# Designing an antibody against an archaeal DUF2283 protein

A lone cysteine sits at the end of a helix in our target, an archaeal DUF2283 domain-containing protein. The starting antibody Fv covers this helix and the neighbouring strands and loops.

Target sequence: MENKNFSYDSYSDSLIIINRQENEIVRKNFEVGDIIFSLTGKGKIVGIEIREFSSFLESCNLDSKIAETLSSVEFIINVKKEAIFSVLKIGFLQGNVEVTKNIPLVMPLINQ

Starting design: VH: EVQLVESGPGLVKPSETLSLTCTVSRFGLSYFLLTWIRQPPGKGLEWIGGILGGALTEYSSWAKSRVTISVDTSKNQFSLKLSSVTAADTAVYYCARSGGGDSPDALLPGLWGQGTLVTVSS VL: DIQMTQSPSSLSASVGDRVTITCQSIKSSEDLYLGWYQQKPGKAPKLLIYEASSLQSGVPSRFSGSGSGTDFTLTISSLQPEDFATYYCAGADIDTYLWTFGQGTKVEIK

Here is the predicted structure of the unmutated complex.
Amino acid sequence: MENKNFSYDSYSDSLIIINRQENEIVRKNFEVGDIIFSLTGKGKIVGIEIREFSSFLESCNLDSKIAETLSSVEFIINVKKEAIFSVLKIGFLQGNVEVTKNIPLVMPLINQ
Amino acid sequence: EVQLVESGPGLVKPSETLSLTCTVSRFGLSYFLLTWIRQPPGKGLEWIGGILGGALTEYSSWAKSRVTISVDTSKNQFSLKLSSVTAADTAVYYCARSGGGDSPDALLPGLWGQGTLVTVSS
Amino acid sequence: DIQMTQSPSSLSASVGDRVTITCQSIKSSEDLYLGWYQQKPGKAPKLLIYEASSLQSGVPSRFSGSGSGTDFTLTISSLQPEDFATYYCAGADIDTYLWTFGQGTKVEIK
């Protein structure tokens, strides 16, 4: 894919993931720890920011240097009753080899 | 290399409270289901309860009246308290984590501590 | 709470045998995360199968999981010496986040 749906800023250590159509407008943000969800007025999640992304990778038992070679990012979200079930799918380079990793996460909705 | 380490007294007197702490060696309390499981000697595995994302607790039906699971984010720990113990509570106690890089499943754990034996005896 | 009924409770088998262990749930597979664990004496359980049929990384291909609805199966296609252990199914309810283990199946050398 030539157009990237994500960006990582090593200065801020922030990963931003955009899944927004041109005509969709962010109306509200929702935070779970260092993860920020951007929502439309109808509650569709169209953007995600993961702050302190290198620390996030370490907390998942992954090498924080993955952040420096990201080639693809997908964040799949399934909102249940009182929790957000998600999978962060990342592609990155280890040497010249493309590696993919699926990182399941679960987060509460009622706190915050 | 995230690791889980159970700690606490190995011997508890009947009617007292069993108290265990699981230390996570790095940042490992957020975005995961963290659970306690036990195994009486010679018997099967038994789920006790868990804490989701450091906030939402869920317990098995038998545990609701006697168990409290809590977190201390400043120490990277989560804890089990089991009140009014009897000999039936003698078991190896495990802490475990689901999701992350260790488990492809958000609910079923792939990262386990070594376990600690707790004996309930006079 | 989820109820998981596992059978048999124990079995004896020889190296090279095909071994089948079953697990039955009150709840249907679309409402459960179902997995299989292997446990050797003195060790923590090890995840073998997740999502009923998906093989965990590093697990030999002789292990497979199948099933749908309320009935699930772990199969070892050709039993090896290191496979003598106790096996547990585990089910987790997607909506309540409650989960439990089956009673376990001890696989012993014949």

All structures and outcomes here come from computational prediction of the interface, not from measurement. Antibody residues are marked HC (heavy chain) or LC (light chain) and numbered sequentially along each chain; unmarked residues belong to the target. Each candidate is built on and compared with the incumbent, the best design so far.

## 1. HC Phe32Trp + HC Leu56Tyr

HC Phe32, in CDR-H1, rests against Cys60, while HC Leu56, in CDR-H2, grazes Glu82 and Ile110. The candidate is expected to be a much weaker binder. HC Trp32 adds contacts with Leu105 and Val106, and HC Tyr56 meets Glu82, but HC Tyr31 loses Leu105 and its hydrogen bond to Val32. The larger indole may crowd its neighbour.

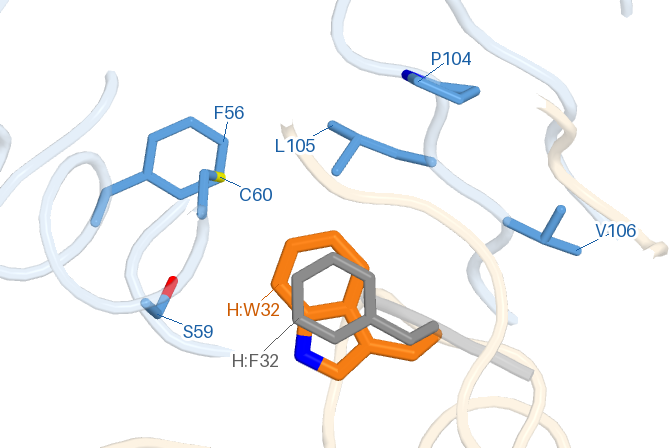
HC Phe32Trp near Cys60, Leu105 and Val106, with the old side chain gray, the new one orange and target residues blue. These views use one predicted model apiece and draw its polar contacts as dashes; some don't hold up in repeat predictions, and the text doesn't count them.

## 2. HC Leu56Tyr + HC Ser103Met

HC Leu56 again starts at the rim, and HC Ser103, in CDR-H3, only brushes Pro104. The pair is predicted to diminish binding sharply. Both replacements remain peripheral. HC Asp102 gains a salt bridge to Lys101, but HC Leu52 leaves Ala83 and Met107, suggesting that the added bulk shifts the fit without burying useful surface.

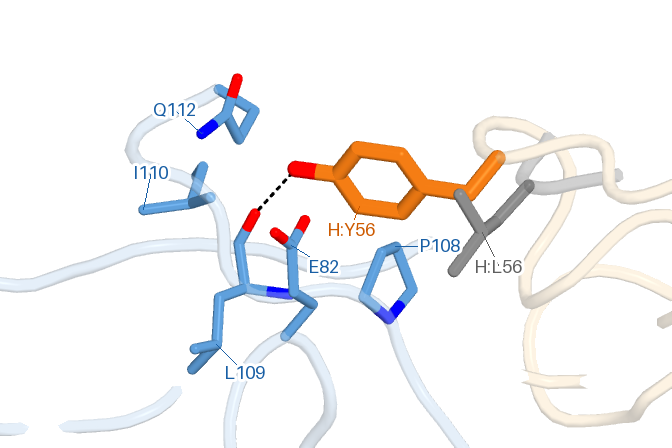
HC Leu56Tyr beside Glu82, Pro108 and Ile110.

## 3. HC Gly101Asn + LC Ile94Phe

HC Gly101, in CDR-H3, forms a backbone hydrogen bond with Cys60; LC Ile94, in CDR-L3, lies just within reach of Lys80 and Phe85. This candidate is predicted to bind more tightly and becomes the incumbent.

HC Asn101 keeps that bond, adds one to the Asn61 backbone, and lies against Asn61 and Leu62. LC Phe94 settles against Lys80 and Phe85. A small amide suits exposed backbone and a ring suits an aromatic neighbour, so either substitution could be responsible.

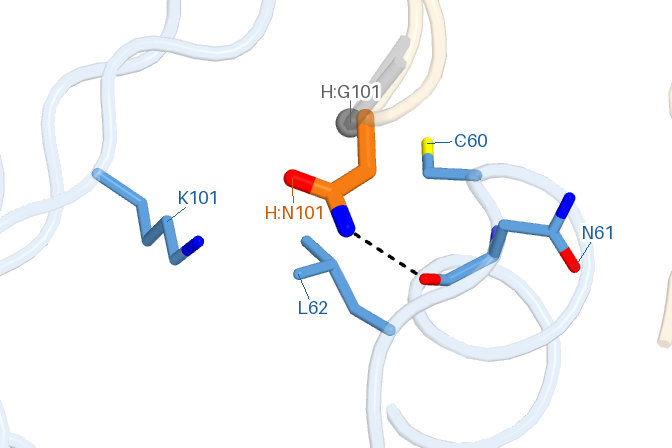
HC Gly101Asn among Cys60, Asn61, Leu62 and Lys101.

## 4. HC Phe32Ile + HC Gly100Tyr + LC Phe94Val

In the new incumbent, HC Phe32 contacts Cys60 and Leu105, HC Gly100 bonds to the Pro104 backbone, and LC Phe94 covers Lys80 and Phe85. The combination is predicted to be severely damaging, and no reliable binding geometry emerges. Removing two interface rings while inserting one at a close backbone approach offers several possible causes.

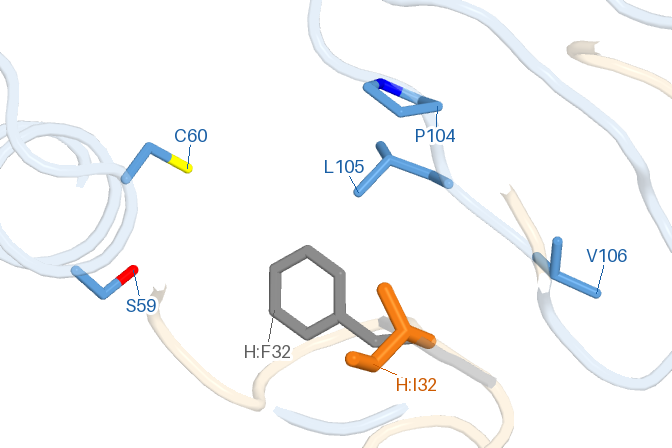
HC Phe32Ile near Cys60, Pro104 and Leu105.

## 5. HC Ser30Gly + HC Leu33Asn + HC Gly53Asn

These CDR-H1 and CDR-H2 residues make only glancing contacts: HC Ser30 around Val32 and Met107, HC Leu33 with Val106, and HC Gly53 with Pro108. The result is a far poorer predicted binder, which cannot be placed with confidence. Such light contacts do not explain the loss; the residues may instead support loop shape.

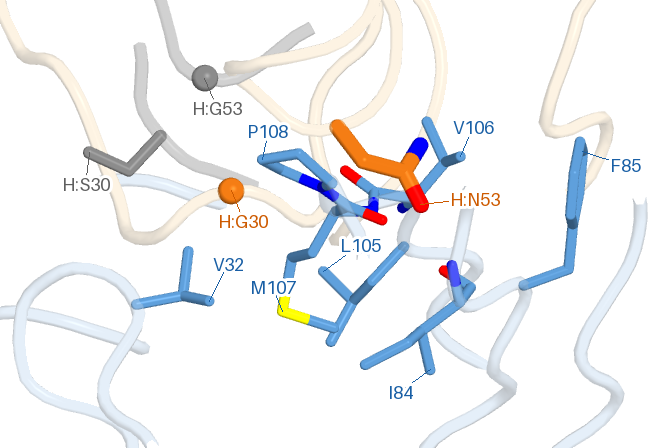
HC Gly53Asn + HC Ser30Gly, laid onto the incumbent's pose near Val32, Met107 and Pro108.

## 6. HC Glu58Asp + HC Ser103His

HC Glu58, in CDR-H2, has no persistent target partner, and HC Ser103 skims Pro104. The candidate is predicted to bind much more weakly. Neither replacement makes a firm contact, while HC Phe32 slips from Cys60 and HC Asn101 fits less closely against Asn61. The harm appears indirect.

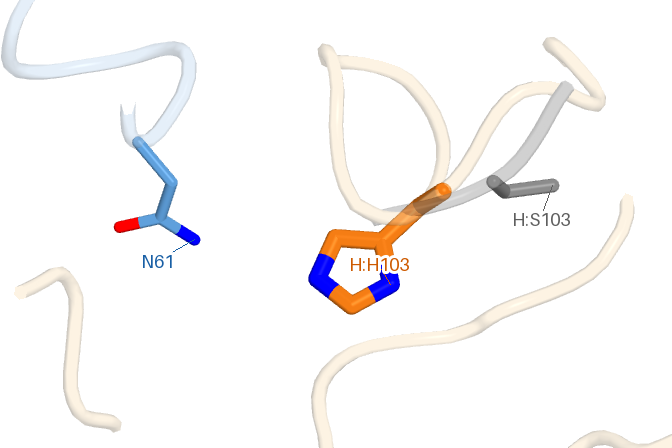
HC Ser103His next to Asn61.

## 7. HC Gly28Ser + HC Leu33Ser + HC Ala106Leu

In CDR-H1, HC Gly28 grazes Ser59 and HC Leu33 grazes Val106; in CDR-H3, HC Ala106 sits against Phe85. Predicted binding is greatly diminished. HC Leu106 reaches both Phe85 and Pro104, but HC Leu107 loses Phe85, as though one leucine displaces the other. The serines add no firm contacts and may share the blame.

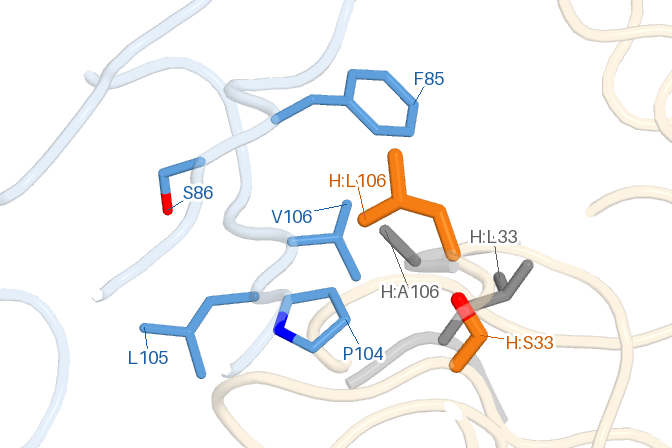
HC Ala106Leu + HC Leu33Ser near Phe85, Pro104 and Val106.

## 8. HC Phe27Tyr + HC Asp105Val

HC Phe27, in CDR-H1, now has only marginal contact with Ser59, as does HC Asp105, in CDR-H3, with Pro104. The candidate is expected to be a stronger binder, and both substitutions carry forward.

HC Tyr27 lies against Ser55 and hydrogen-bonds to Asp34 and the Phe56 backbone, while its own backbone bonds to Ser59. HC Val105 stays peripheral. The likelier contributor is therefore the tyrosine, whose hydroxyl gives the ring a polar anchor beside the helix.

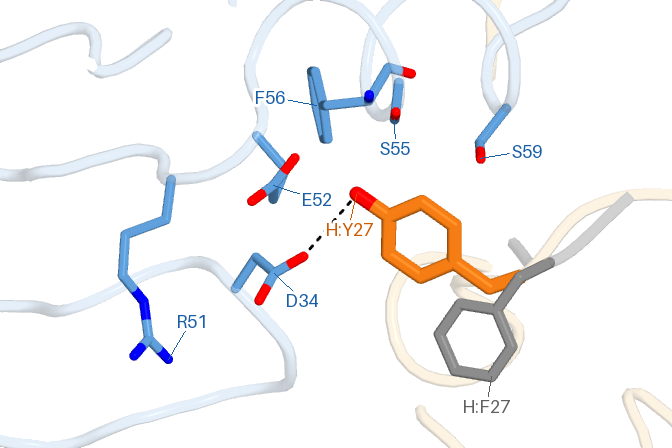
HC Phe27Tyr among Asp34, Ser55, Phe56 and Ser59.

## 9. HC Tyr27Phe + HC Asn101Tyr

HC Tyr27 links Asp34 to the helix, and HC Asn101 bonds to the backbone of Cys60 and Asn61. Replacing both is predicted to be highly damaging. HC Phe27 still lies along the helix, and HC Tyr101 reaches Leu62 and Lys101, but the hydrogen bonds at both positions vanish. Ring contact alone seems a poor exchange for them.

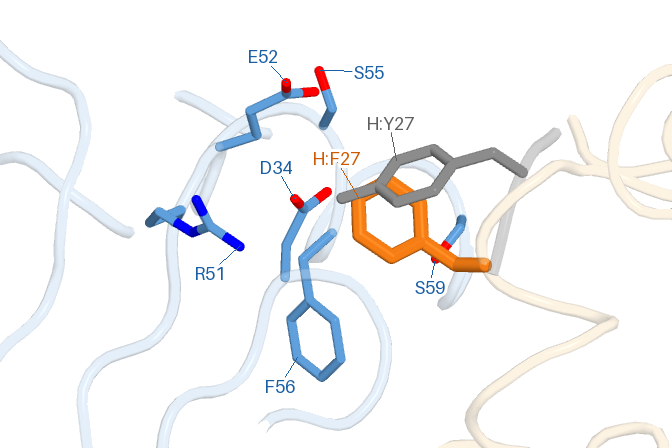
HC Tyr27Phe beside Asp34, Ser55, Phe56 and Ser59.

## 10. HC Ser30Ile + HC Tyr31Phe

HC Ser30 is at the edge of the site. HC Tyr31 nestles among Val32, Ile35, Phe56 and Met107, bonding to the backbone of Asp34 and Val106. This is a much poorer predicted binder.

HC Phe31 keeps the hydrophobic surroundings and the Val106 bond but loses the Asp34 bond, and HC Ile30 leans on Val32. The missing hydroxyl plausibly leaves a backbone group unpaired, although the isoleucine could also interfere.

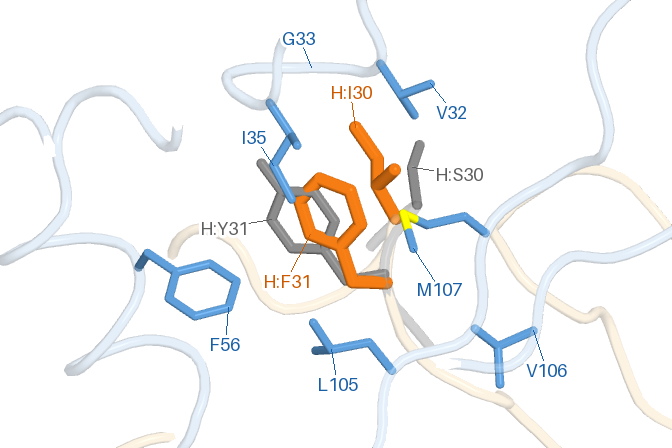
HC Tyr31Phe + HC Ser30Ile among Val32, Ile35, Phe56 and Met107.

## 11. HC Tyr31Phe + HC Phe32Met

HC Tyr31 occupies its pocket by Asp34, and HC Phe32 spans Cys60 and Leu105; both bond to the Val106 backbone. The candidate is expected to be a far weaker binder, with no dependable placement on the target. Losing the hydroxyl and the adjacent rigid ring together may undo the anchoring of CDR-H1.

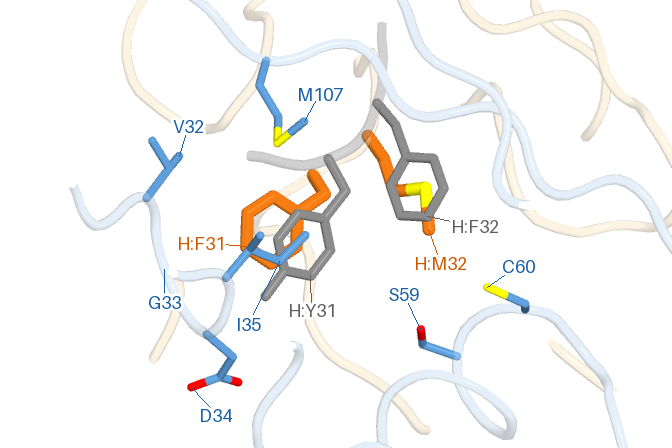
HC Tyr31Phe + HC Phe32Met near Val32, Asp34, Cys60 and Met107.

## 12. HC Leu52Gly + LC Asp95Tyr + LC Tyr97Phe

HC Leu52 contacts Val106. In CDR-L3, LC Asp95 forms a salt bridge with Lys80, while LC Tyr97 bonds to that lysine's backbone and rests on Lys81, Ala83 and Phe85. Together the substitutions are predicted to diminish binding greatly.

Both polar links disappear, although LC Phe97 retains Ala83 and Phe85, and HC Gly52 hardly reaches Val106. The loss probably combines missing polar partners with an uncovered hydrophobic patch.

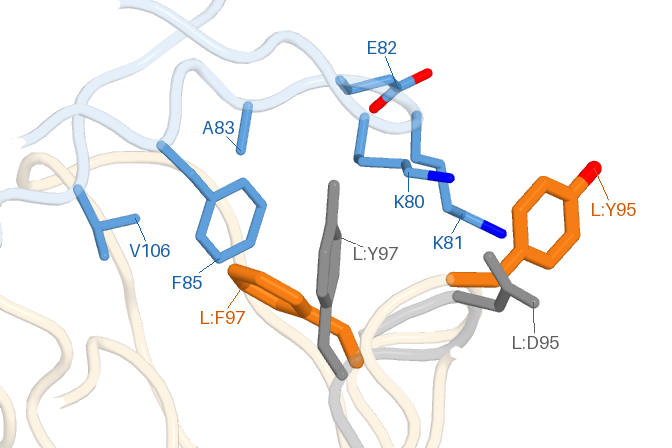
LC Tyr97Phe + LC Asp95Tyr near Lys80, Lys81, Ala83 and Phe85.

## 13. HC Phe32Met + HC Ala106Leu

HC Phe32 bridges Cys60 and Leu105, and HC Ala106 touches Phe85. The candidate is predicted to bind far more weakly. HC Met32 keeps Cys60 but loses Leu105 and the Val106 bond. HC Leu106 adds Val106, yet HC Leu107 leaves Phe85 as in candidate 7, reinforcing the suspicion of crowding.

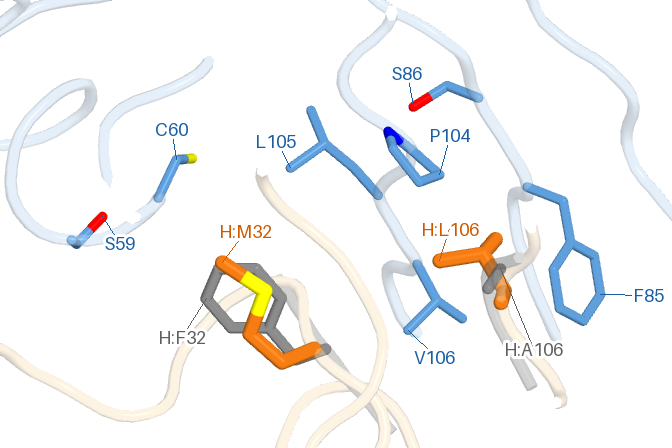
HC Phe32Met + HC Ala106Leu near Cys60, Phe85, Leu105 and Val106.

## 14. HC Arg26Tyr + HC Gly100Ala

HC Arg26, in CDR-H1, makes a salt bridge with Glu58, and HC Gly100 pairs with the Pro104 backbone. The predicted damage is large, and the complex has no trustworthy arrangement. Tyrosine cannot replace the positive charge, and even a methyl group may obstruct the backbone pairing; these effects cannot be separated here.

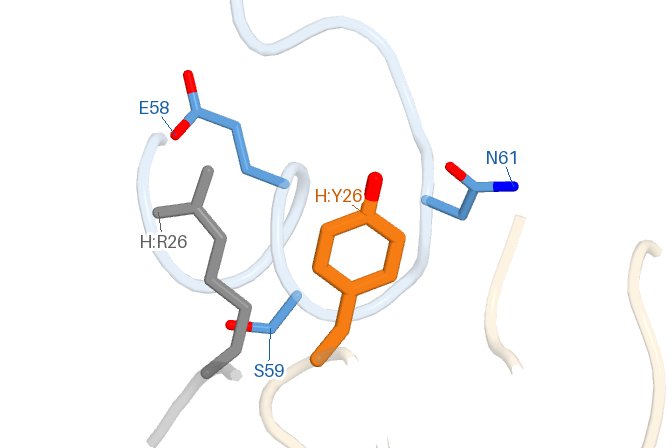
HC Arg26Tyr beside Glu58, Ser59 and Asn61.

## 15. HC Asp102Thr + HC Val105Asn

Within CDR-H3, HC Asp102 hydrogen-bonds to Asn61, while HC Val105 brushes Pro104. The candidate is a poorer predicted binder, though the drop is less severe than the earlier ones. HC Thr102 still touches Asn61 but loses the bond, and HC Asn105 remains marginal. A carboxylate is probably the better partner for this amide.

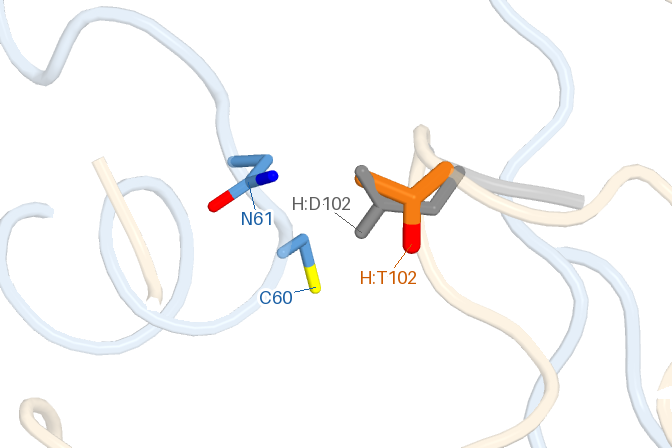
HC Asp102Thr next to Cys60 and Asn61.

## 16. HC Leu56Tyr + HC Val105Asp + LC Trp99Ile

HC Leu56 grazes Glu82, HC Val105 grazes Pro104, and LC Trp99, in CDR-L3, has no lasting target contact. The combination is predicted to boost binding and becomes the incumbent, restoring the original HC Asp105.

HC Tyr56 lies against Glu82, HC Leu52 gains Phe85, and HC Tyr31 regains its Val32 bond, although LC Asp31 and LC Asp95 lose their salt bridges to Lys80. LC Ile99 makes no steady contact but might help indirectly. Since HC Tyr56 also appears in candidates 1 and 2, its value may depend on context.

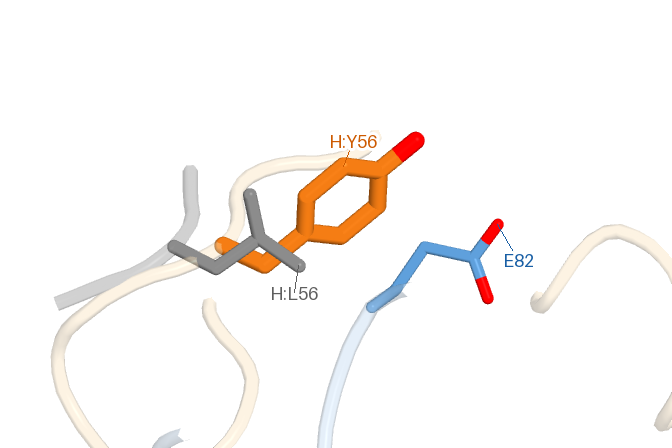
HC Leu56Tyr against Glu82.

## 17. HC Tyr31Leu + HC Phe32Arg

HC Tyr31 bonds to the backbone of Val32 and Asp34, and HC Phe32 lies between Cys60 and Leu105. This candidate is expected to be a much weaker binder, and its position on the target is unresolved. Leucine has no hydroxyl to offer, and arginine would bring charge into a largely nonpolar patch.

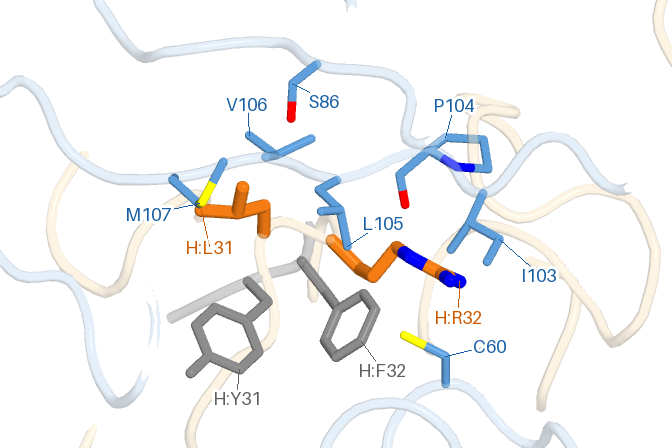
HC Tyr31Leu + HC Phe32Arg, laid onto the incumbent's pose near Cys60, Leu105, Val106 and Met107.

## The final design

Candidate 16 is the best overall. It has a confidently modelled interface and is expected to be a much stronger binder than the start, carrying HC Phe27Tyr + HC Leu56Tyr + HC Gly101Asn + LC Ile94Phe + LC Trp99Ile.

Final sequence: VH: EVQLVESGPGLVKPSETLSLTCTVSRYGLSYFLLTWIRQPPGKGLEWIGGILGGAYTEYSSWAKSRVTISVDTSKNQFSLKLSSVTAADTAVYYCARSGGNDSPDALLPGLWGQGTLVTVSS VL: DIQMTQSPSSLSASVGDRVTITCQSIKSSEDLYLGWYQQKPGKAPKLLIYEASSLQSGVPSRFSGSGSGTDFTLTISSLQPEDFATYYCAGADFDTYLITFGQGTKVEIK

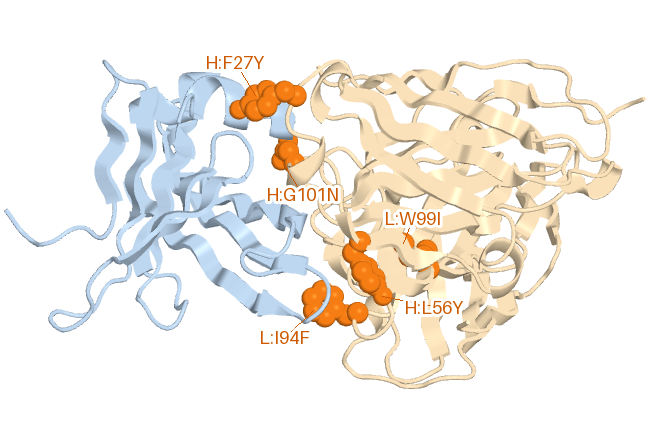
The final complex, with the target pale blue, the binder pale orange and side chains that differ from the start as orange spheres.

## What this target wants

Every candidate combines substitutions, so preferences at single positions are inferences. Around the helix and Asp34, the predictions favor rings that also make hydrogen bonds, HC Tyr27 and HC Tyr31, with HC Phe32 spanning Cys60 and Leu105. They favor positive HC Arg26 opposite Glu58, and compact polar HC Asn101 and HC Asp102 at Asn61.

Along the strands, they favor HC Gly100 against the Pro104 backbone and a hydrophobic cover for Phe85 from HC Leu52, small HC Ala106, HC Leu107, LC Phe94 and LC Tyr97.

The predictions argue against stripping the interface tyrosines' hydroxyls, replacing HC Phe32, or enlarging HC Gly100, HC Ser103 or HC Ala106. Extra contact appears most useful when it leaves the existing hydrogen bonds to the target's backbone largely intact.